A nanobody against HupD: swaps at the binding loops and what the models made of them

The target is HupD, a hydrogenase expression/formation protein from Pseudomonadota; the sequence shown may be one domain of it.

Target sequence: MAGLVPAIHAVPPRKAPDLWHGMDARIKSGHDGIRRPFILMDSQAMRIVVLGVGNILLSDEGIGVHAVNRLVELYDLPEEVEVIDGGTSGMDCLDQVSEADYLIIADCMRSKKEPGTITRLTDDQIPAFFKTRISPHQVGLSDMLGALNFHDMMPKNIVLYGVEPLSFDLSMEPTPIVGARLPELVELLAGELAEIGIAVAKKAA

Starting nanobody: QVQLVESGGGLVQAGGSLRLSCAASGFTVIDYPMAWYRQAPGKEREWVAAIAAGTDDTKYADSVKGRFTISRDNAKNTVYLQMNSLKPEDTAVYYCYVNVGSQYWGQGTQVTVSA

Folding the sequences together gives this model.
Amino acid sequence: MAGLVPAIHAVPPRKAPDLWHGMDARIKSGHDGIRRPFILMDSQAMRIVVLGVGNILLSDEGIGVHAVNRLVELYDLPEEVEVIDGGTSGMDCLDQVSEADYLIIADCMRSKKEPGTITRLTDDQIPAFFKTRISPHQVGLSDMLGALNFHDMMPKNIVLYGVEPLSFDLSMEPTPIVGARLPELVELLAGELAEIGIAVAKKAA
Amino acid sequence: QVQLVESGGGLVQAGGSLRLSCAASGFTVIDYPMAWYRQAPGKEREWVAAIAAGTDDTKYADSVKGRFTISRDNAKNTVYLQMNSLKPEDTAVYYCYVNVGSQYWGQGTQVTVSA
Repeated sequence: MAGLVPAIHAVPPRKAPDLWHGMDARIKSGHDGIRRPFILMDSQAMRIVVLGVGNILLSDEGIGVHAVNRLVELYDLPEEVEVIDGGTSGMDCLDQVSEADYLIIADCMRSKKEPGTITRLTDDQIPAFFKTRISPHQVGLSDMLGALNFHDMMPKNIVLYGVEPLSFDLSMEPTPIVGARLPELVELLAGELAEIGIAVAKKAA
Repeated sequence: QVQLVESGGGLVQAGGSLRLSCAASGFTVIDYPMAWYRQAPGKEREWVAAIAAGTDDTKYADSVKGRFTISRDNAKNTVYLQMNSLKPEDTAVYYCYVNVGSQYWGQGTQVTVSA
């Protein structure tokens, strides 16, 4: 695939933006080129949620769930990290996500790019993306975030990794094109945790 | 509220047959893809069979093709797994699965195939 790599790592400083109209939020990016040093978390525990979204019976729609399951298989994660399979909407995990310090989401995301394209969205980029309603699949995640915003319970920082799907046919496996990106997606999720200052150690093979 | 209840498991000799049932409530079985999984002692849960939403399209794991059949009865809101020519290797707890906004698993039903 010779397309553009649609990673967006820079986000303007968070303000109380109209971009979250109907989903008002107080999100800021931790990855816009600001160094997040090895942060000493020795005095306070953080709450970090890694959320996979999708339906594993529908090929590429399940890529986010596959990614978070694979992350748990490959890495020893500390107690402050909770990894969740959120189904197709995440609405049943509102309590776990509510007021988290970080929410890292893996999902499939139709944005009219080449299949397998990974896009990173943070903070204000997320509501701007959802305003177009490019994919009905995204309605559930948008509803979850909107509910949190309405109740003033948004996570402090949100990152969304979206993978462009090829197919939602009945299949327990992603398509070859999307599935080939799974190792990279898993490493991107682990990298987000490392950027926060979380010790992320691979399990002994 | 979504609920899945499996039944029909039991002890059977190799070569025998069983039919598992998954009674669903809180959603309509034809509207969502559904699947059977199984977990043998000491092994990870593995997929067995799936049925598409809206059609009778089905998929099977290679280990069960030609022996197992997934189906549904929309009037009873129930999904079935017909298991024929059973082998000791089919011994496992069988789980019904659906994703209706969230993931839902049944409680599981034990299938034991004696040599």

Structures and effects on binding alike come from computation, not from experiment. Residues are numbered sequentially along each chain shown.

The first mutant carried P33->V in CDR1 and Y104->R in CDR3. In the starting design, the first template, P33 packed against target residues L57 and L58, while Y104 hydrogen-bonded to target D92. The pair fell far behind in the prediction, so the template stayed as it was. The model gave no dependable placement for either new side chain. Valine is still hydrophobic, and arginine's positive charge is no obvious mismatch for an acidic D92, so the contacts do not explain the size of the loss.

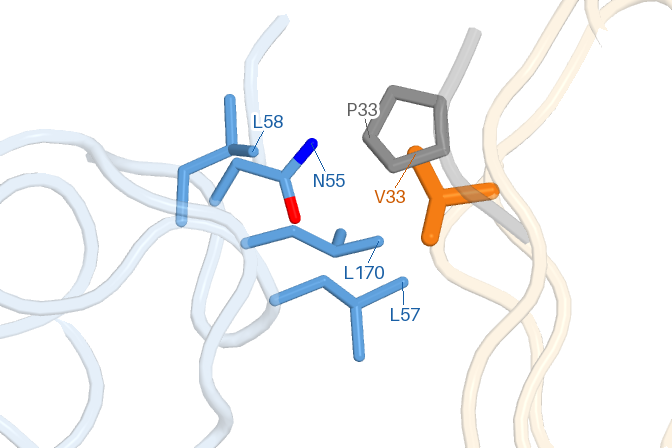
P33->V near target residues N55, L57, L58 and L170, with the old side chain in gray, the new one in orange and the target in blue. Throughout, dashed lines are the polar contacts of just the one model drawn; a bond that most other predictions lack is treated as absent in the text.

The next mutant joined A52->L in CDR2 to Y104->F in CDR3. A52 packed on target L170, and Y104 again supplied its hydrogen bond to D92. Predicted affinity fell sharply, and the template was kept. Neither new residue had a reliable modelled position. Leucine is much bulkier than alanine and may have crowded the surface around L170. Phenylalanine has no hydroxyl with which to keep the bond to D92, but the paired test cannot say which swap did the harm.

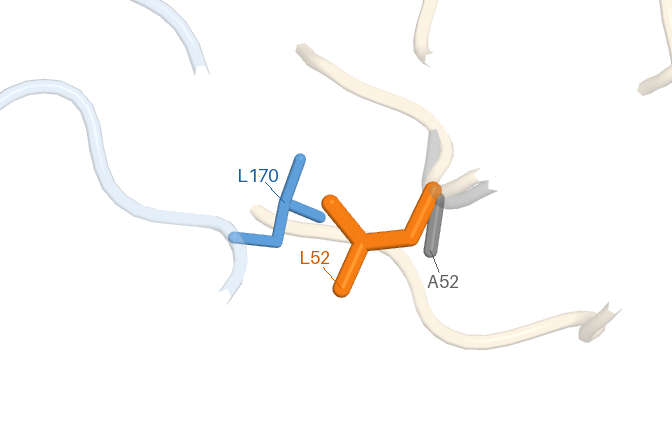
A52->L laid onto the earlier design's pose, with target residue L170.

A35->Y and G101->A came next. A35, in CDR1, packed on target L57. G101, in CDR3, used its backbone to hydrogen-bond with target T88 and S89. This combination was strongly disfavored by the calculation, leaving the template unchanged. No trustworthy pose emerged from which to read new contacts. Tyrosine puts a large ring where a methyl group had been, and that added size may be part of the problem; the contribution of G101->A remains unseparated.

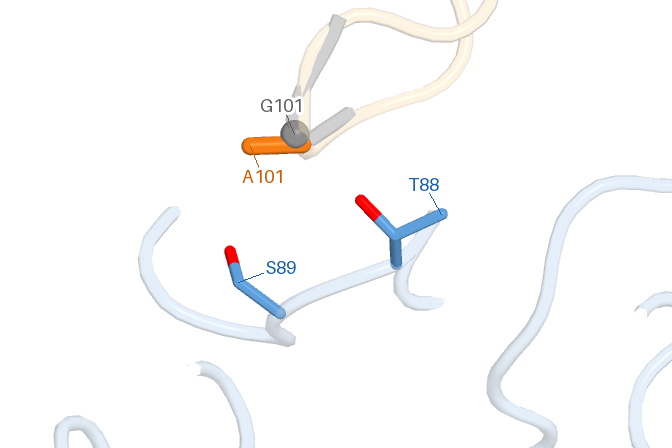
G101->A laid onto the earlier design's pose, with target residues T88 and S89.

Another mutant changed two CDR3 residues, N99->Q and Q103->S. N99 hydrogen-bonded through its side chain to the backbone of target G54 and T88 and packed on N55 and G87; Q103 both hydrogen-bonded to and packed on target D85. Predicted affinity rose, and this mutant became the template. Q99 kept the bond to the G54 backbone and the packing on N55 and G87, but not the bond to the T88 backbone. S103 kept its hydrogen bond to D85 without the packing. The pose shifted: A50 gained packing on target M172, while A52 lost L170 and G101 gave up some of its backbone bonding to T88 and S89. Serine's smaller size may have let it serve D85 with less crowding, though the gain belongs to the pair.

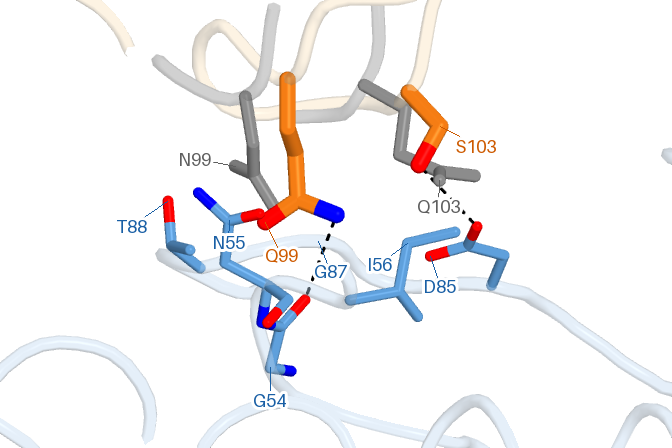
N99->Q and Q103->S near target residues G54, N55, I56, D85, G87 and T88.

On that template, A35->G was combined with S102->G. A35 packed on target L57 from CDR1, and S102, in CDR3, hydrogen-bonded to target D92. The double mutant came out ahead in the prediction and was carried forward. G35 now only grazed L57, and G102 reached D92 through its backbone instead. Elsewhere, Y37 began packing on target I56, Q99 on T88, and G101 regained its backbone pairing with S89. Two smaller residues may have allowed the surfaces to settle together more closely, but their separate shares are unknown.

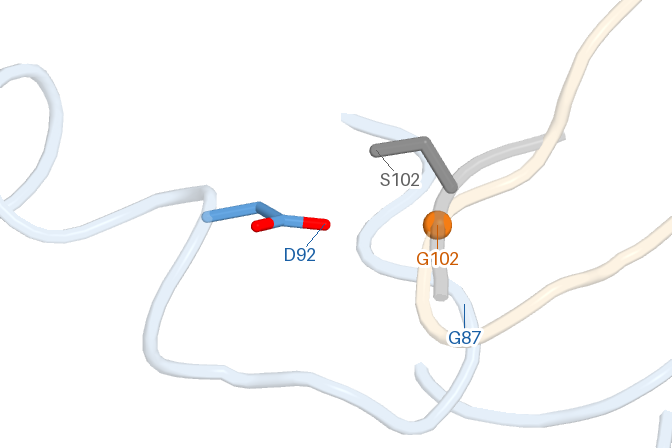
S102->G near target residues G87 and D92.

Y97->S and G101->Q were then tried together in CDR3. Y97 packed on target I56 and L57, and G101 paired backbone to backbone with T88 and S89. Predicted affinity dropped by a large margin, and the template held. S97 made only slight contact with L57, while Q101 skimmed several target residues from G86 to D92 without keeping the backbone pairing. The pose moved: W47 gained packing on I56 and L57 but lost its hydrogen bond to target E173, and Y37 left both I56 and L57. Serine is small and polar, so it probably could not replace tyrosine's aromatic cover, though G101->Q may have contributed as much.

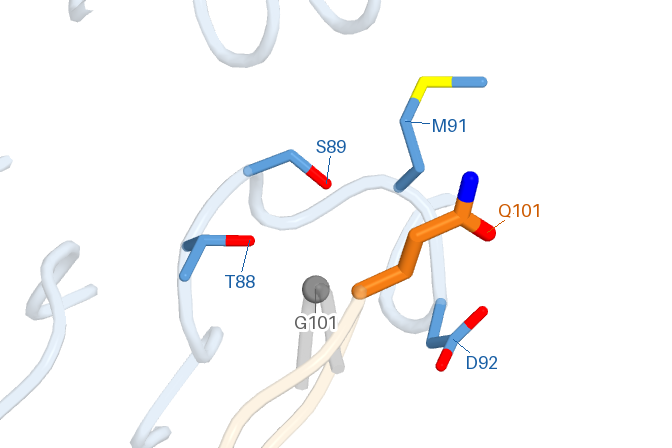
G101->Q with the old binder laid onto the new pose, near target residues T88, S89, M91 and D92.

The following mutant paired A50->Y in CDR2 with Y97->L in CDR3. A50 packed on target L170 and M172, and Y97 covered I56 and L57. The combination ended far behind in the prediction, and the template remained in place. The model could not place the complex with confidence. Tyrosine is far larger than the alanine it replaced, which may have blocked a close fit, while leucine keeps the hydrophobic character at 97 but not the aromatic ring.

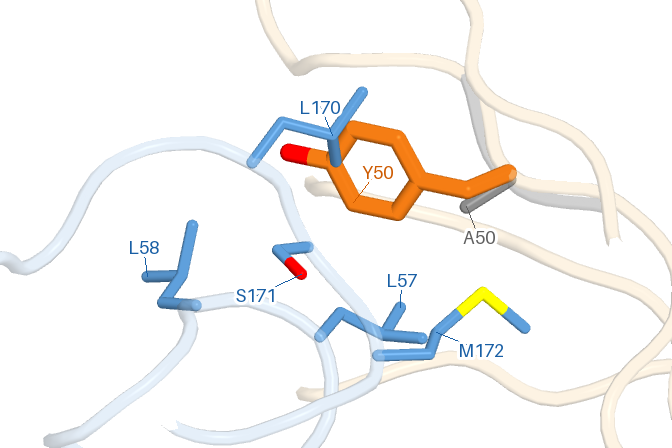
A50->Y laid onto the earlier design's pose, with target residues L57, L58, L170, S171 and M172.

P33->W and S103->N were introduced next. P33 still packed on target L57 and L58, and S103 hydrogen-bonded to D85. The calculation heavily disfavored the pair, so neither swap was retained. No firm pose was available to show what the new residues did. Tryptophan is hydrophobic but much larger than proline, and asparagine is larger than serine; either could have disturbed the fit.

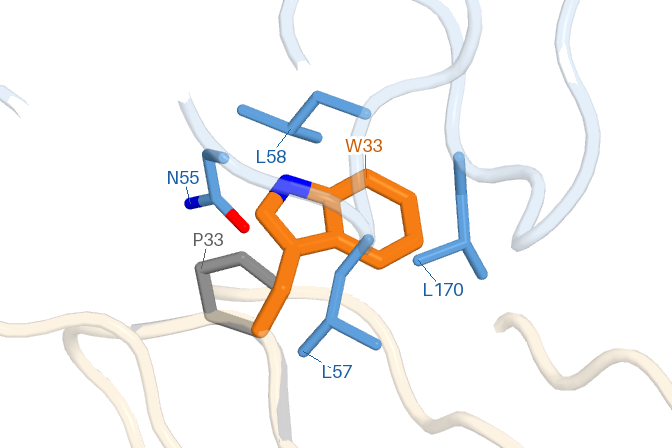
P33->W laid onto the earlier design's pose, with target residues N55, L57, L58 and L170.

A single swap, Q99->N, returned position 99 to its original residue within the newer template. Q99 packed on target N55, G87 and T88 and hydrogen-bonded to T88. The mutant was favored by the calculation and became the new template. N99 kept the T88 bond and packing on N55 and T88, added a bond to the G54 backbone and lost its packing on G87. The pose shifted, and G102 lost its backbone bond to D92. Asparagine carries the same amide as glutamine on a shorter side chain, which may suit this tight spot better.

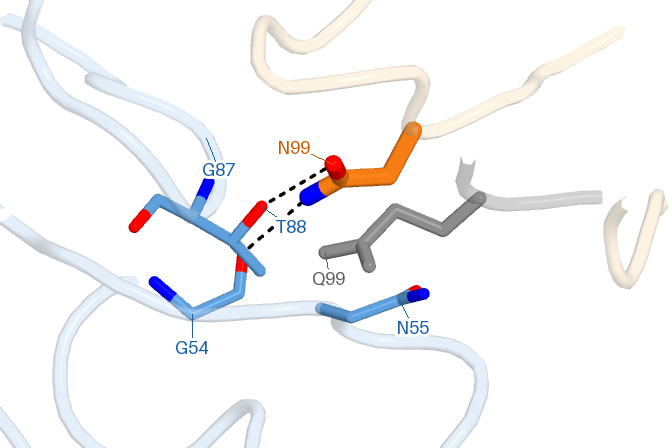
Q99->N near target residues G54, N55, G87 and T88.

Y104->W was also tested alone. Y104 hydrogen-bonded to target D92. Predicted affinity was essentially unchanged, and the template was kept. The pose moved somewhat, and W104 found no lasting contact with the target. The bond to D92 therefore seems to add little in this setting.

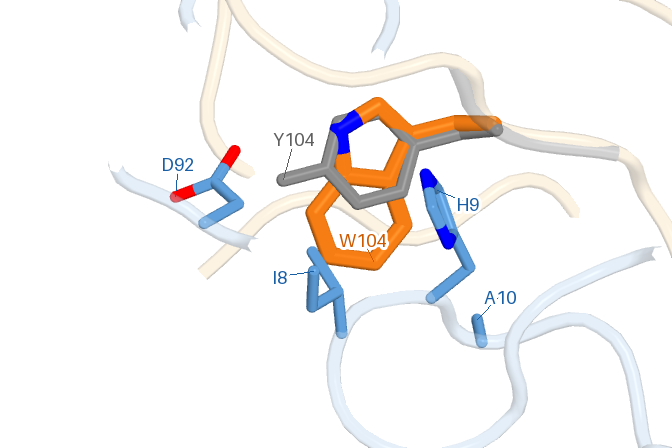
Y104->W near target residues I8, H9, A10 and D92.

The next pair was Y97->F and Y104->N. Y97 packed on target I56 and L57, and Y104 bonded to D92. Again the prediction was level with the template, which stayed in use. F97 preserved the packing on both hydrophobic residues, while N104 held no stable target contact. N99 exchanged its bond to the G54 backbone for one to the T88 backbone as the pose shifted. The likely reading is that position 97 needs its aromatic ring more than its hydroxyl, although offsetting effects cannot be excluded.

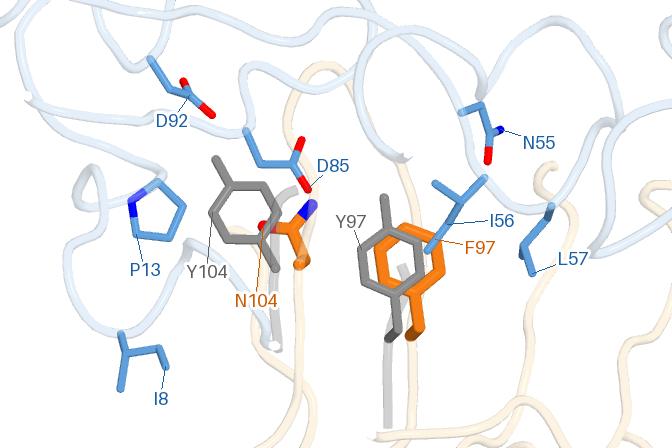
Y97->F and Y104->N near target residues I8, P13, N55, I56, L57, D85 and D92.

S103->Q then restored the starting residue at position 103, by itself. S103 hydrogen-bonded to target D85. Predicted affinity decreased greatly, and the template kept its serine. Q103 retained that bond and even added packing on D85, yet E44 lost its packing on target E73, and W47 lost both packing on and a hydrogen bond to E173. The longer side chain may have pushed the binder out of its better overall fit.

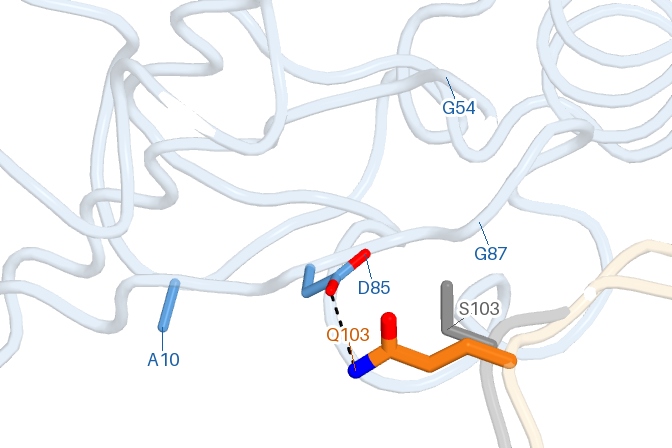
S103->Q near target residues A10, G54, D85 and G87.

Y97->I and S103->T were combined next. Y97 covered target I56 and L57, and S103 bonded to D85. This mutant came out behind in the prediction, plainly but not drastically, and was not carried forward. I97 packed only on I56, while T103 preserved the D85 bond. Y37 exchanged L57 for M172, E44 lost its packing on E73, and N99 lost its bond to the G54 backbone. Isoleucine lacks tyrosine's broad aromatic surface, a plausible reason for the thinner cover, but threonine's added bulk may also have mattered.

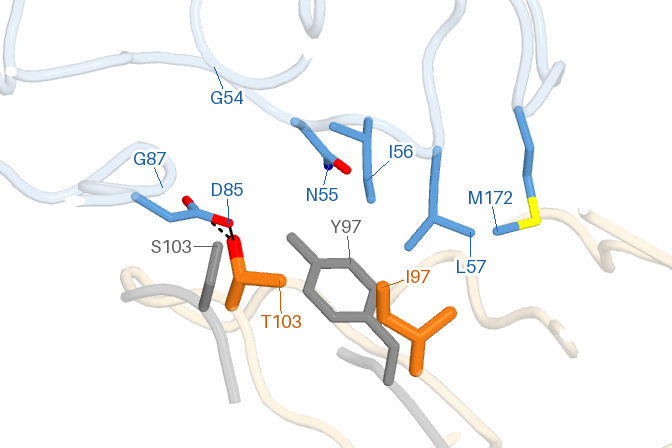
S103->T and Y97->I near target residues G54, N55, I56, L57, D85, G87 and M172.

P33->L was paired with D57->F in CDR2. P33 packed on target L57 and L58, whereas the binder's D57 made only marginal contact with L170. Predicted affinity fell steeply, and the template was unchanged. Neither replacement had a dependable modelled position. Both are hydrophobic, like the nearby leucines, so simple polarity does not account for the loss.

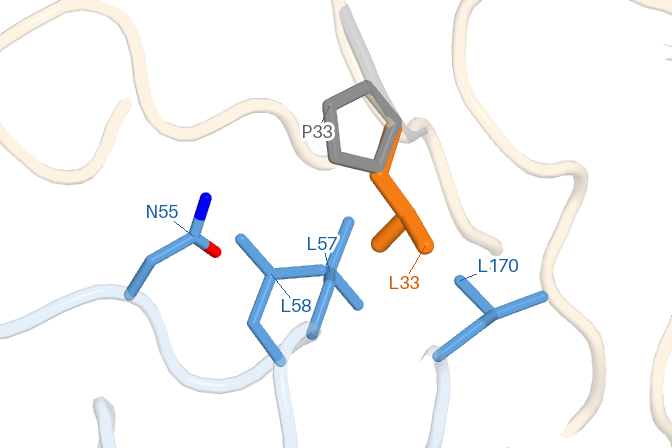
P33->L laid onto the earlier design's pose, with target residues N55, L57, L58 and L170.

Y97->D was made alone, at the residue packing on target I56 and L57. It was strongly disfavored by the calculation, and Y97 stayed. The model offered no reliable pose. A small, negatively charged side chain is a poor match for two hydrophobic residues, which probably explains much of the loss.

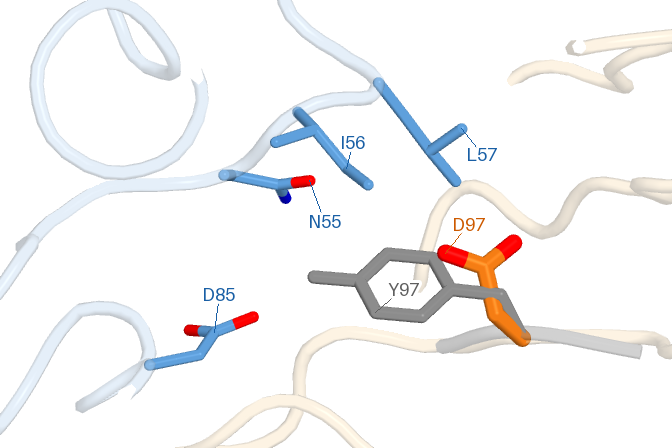
Y97->D laid onto the earlier design's pose, with target residues N55, I56, L57 and D85.

The overall best was the template established by Q99->N. It differs from the starting nanobody by A35->G, S102->G and Q103->S, with asparagine back at 99, and its predicted affinity is far higher.

Best design: QVQLVESGGGLVQAGGSLRLSCAASGFTVIDYPMGWYRQAPGKEREWVAAIAAGTDDTKYADSVKGRFTISRDNAKNTVYLQMNSLKPEDTAVYYCYVNVGGSYWGQGTQVTVSA

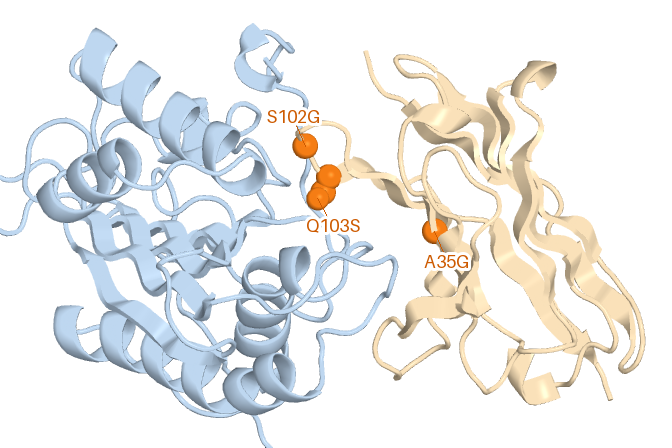
The whole final complex, with the target in pale blue, the binder in pale orange and the side chains that differ from the start as orange spheres.

For this target, the predictions favor an aromatic residue at binder position 97 to cover I56 and L57. Phenylalanine served about as well as tyrosine, while aspartate alone was very costly; serine, leucine and isoleucine also lost ground, though each came with a second swap. Position 103 favors a small hydrogen-bonding residue facing D85: serine did best, and glutamine alone was much worse despite keeping the bond. At 99, asparagine is preferred over glutamine beside G54, N55 and T88.

Other lessons are less certain because the swaps came in pairs. Proline at 33 is best kept against L57 and L58, since valine, leucine and tryptophan all appeared in mutants that fared badly. Glycine at 101 is the safer choice for backbone bonding to T88 and S89. Small residues seem to suit positions 35, 50 and 52, where bulky replacements accompanied large losses, and glycine at 102 was part of a gain. Position 104 looks more tolerant: losing its bond to D92 cost little when tryptophan was tested alone. Framework residues E44 and W47, near R70, E73, M172 and E173, were never changed, but their contacts are worth preserving. Above all, the predictions warn against judging a swap by its local contacts alone, because a residue can keep its own bond while the wider fit suffers.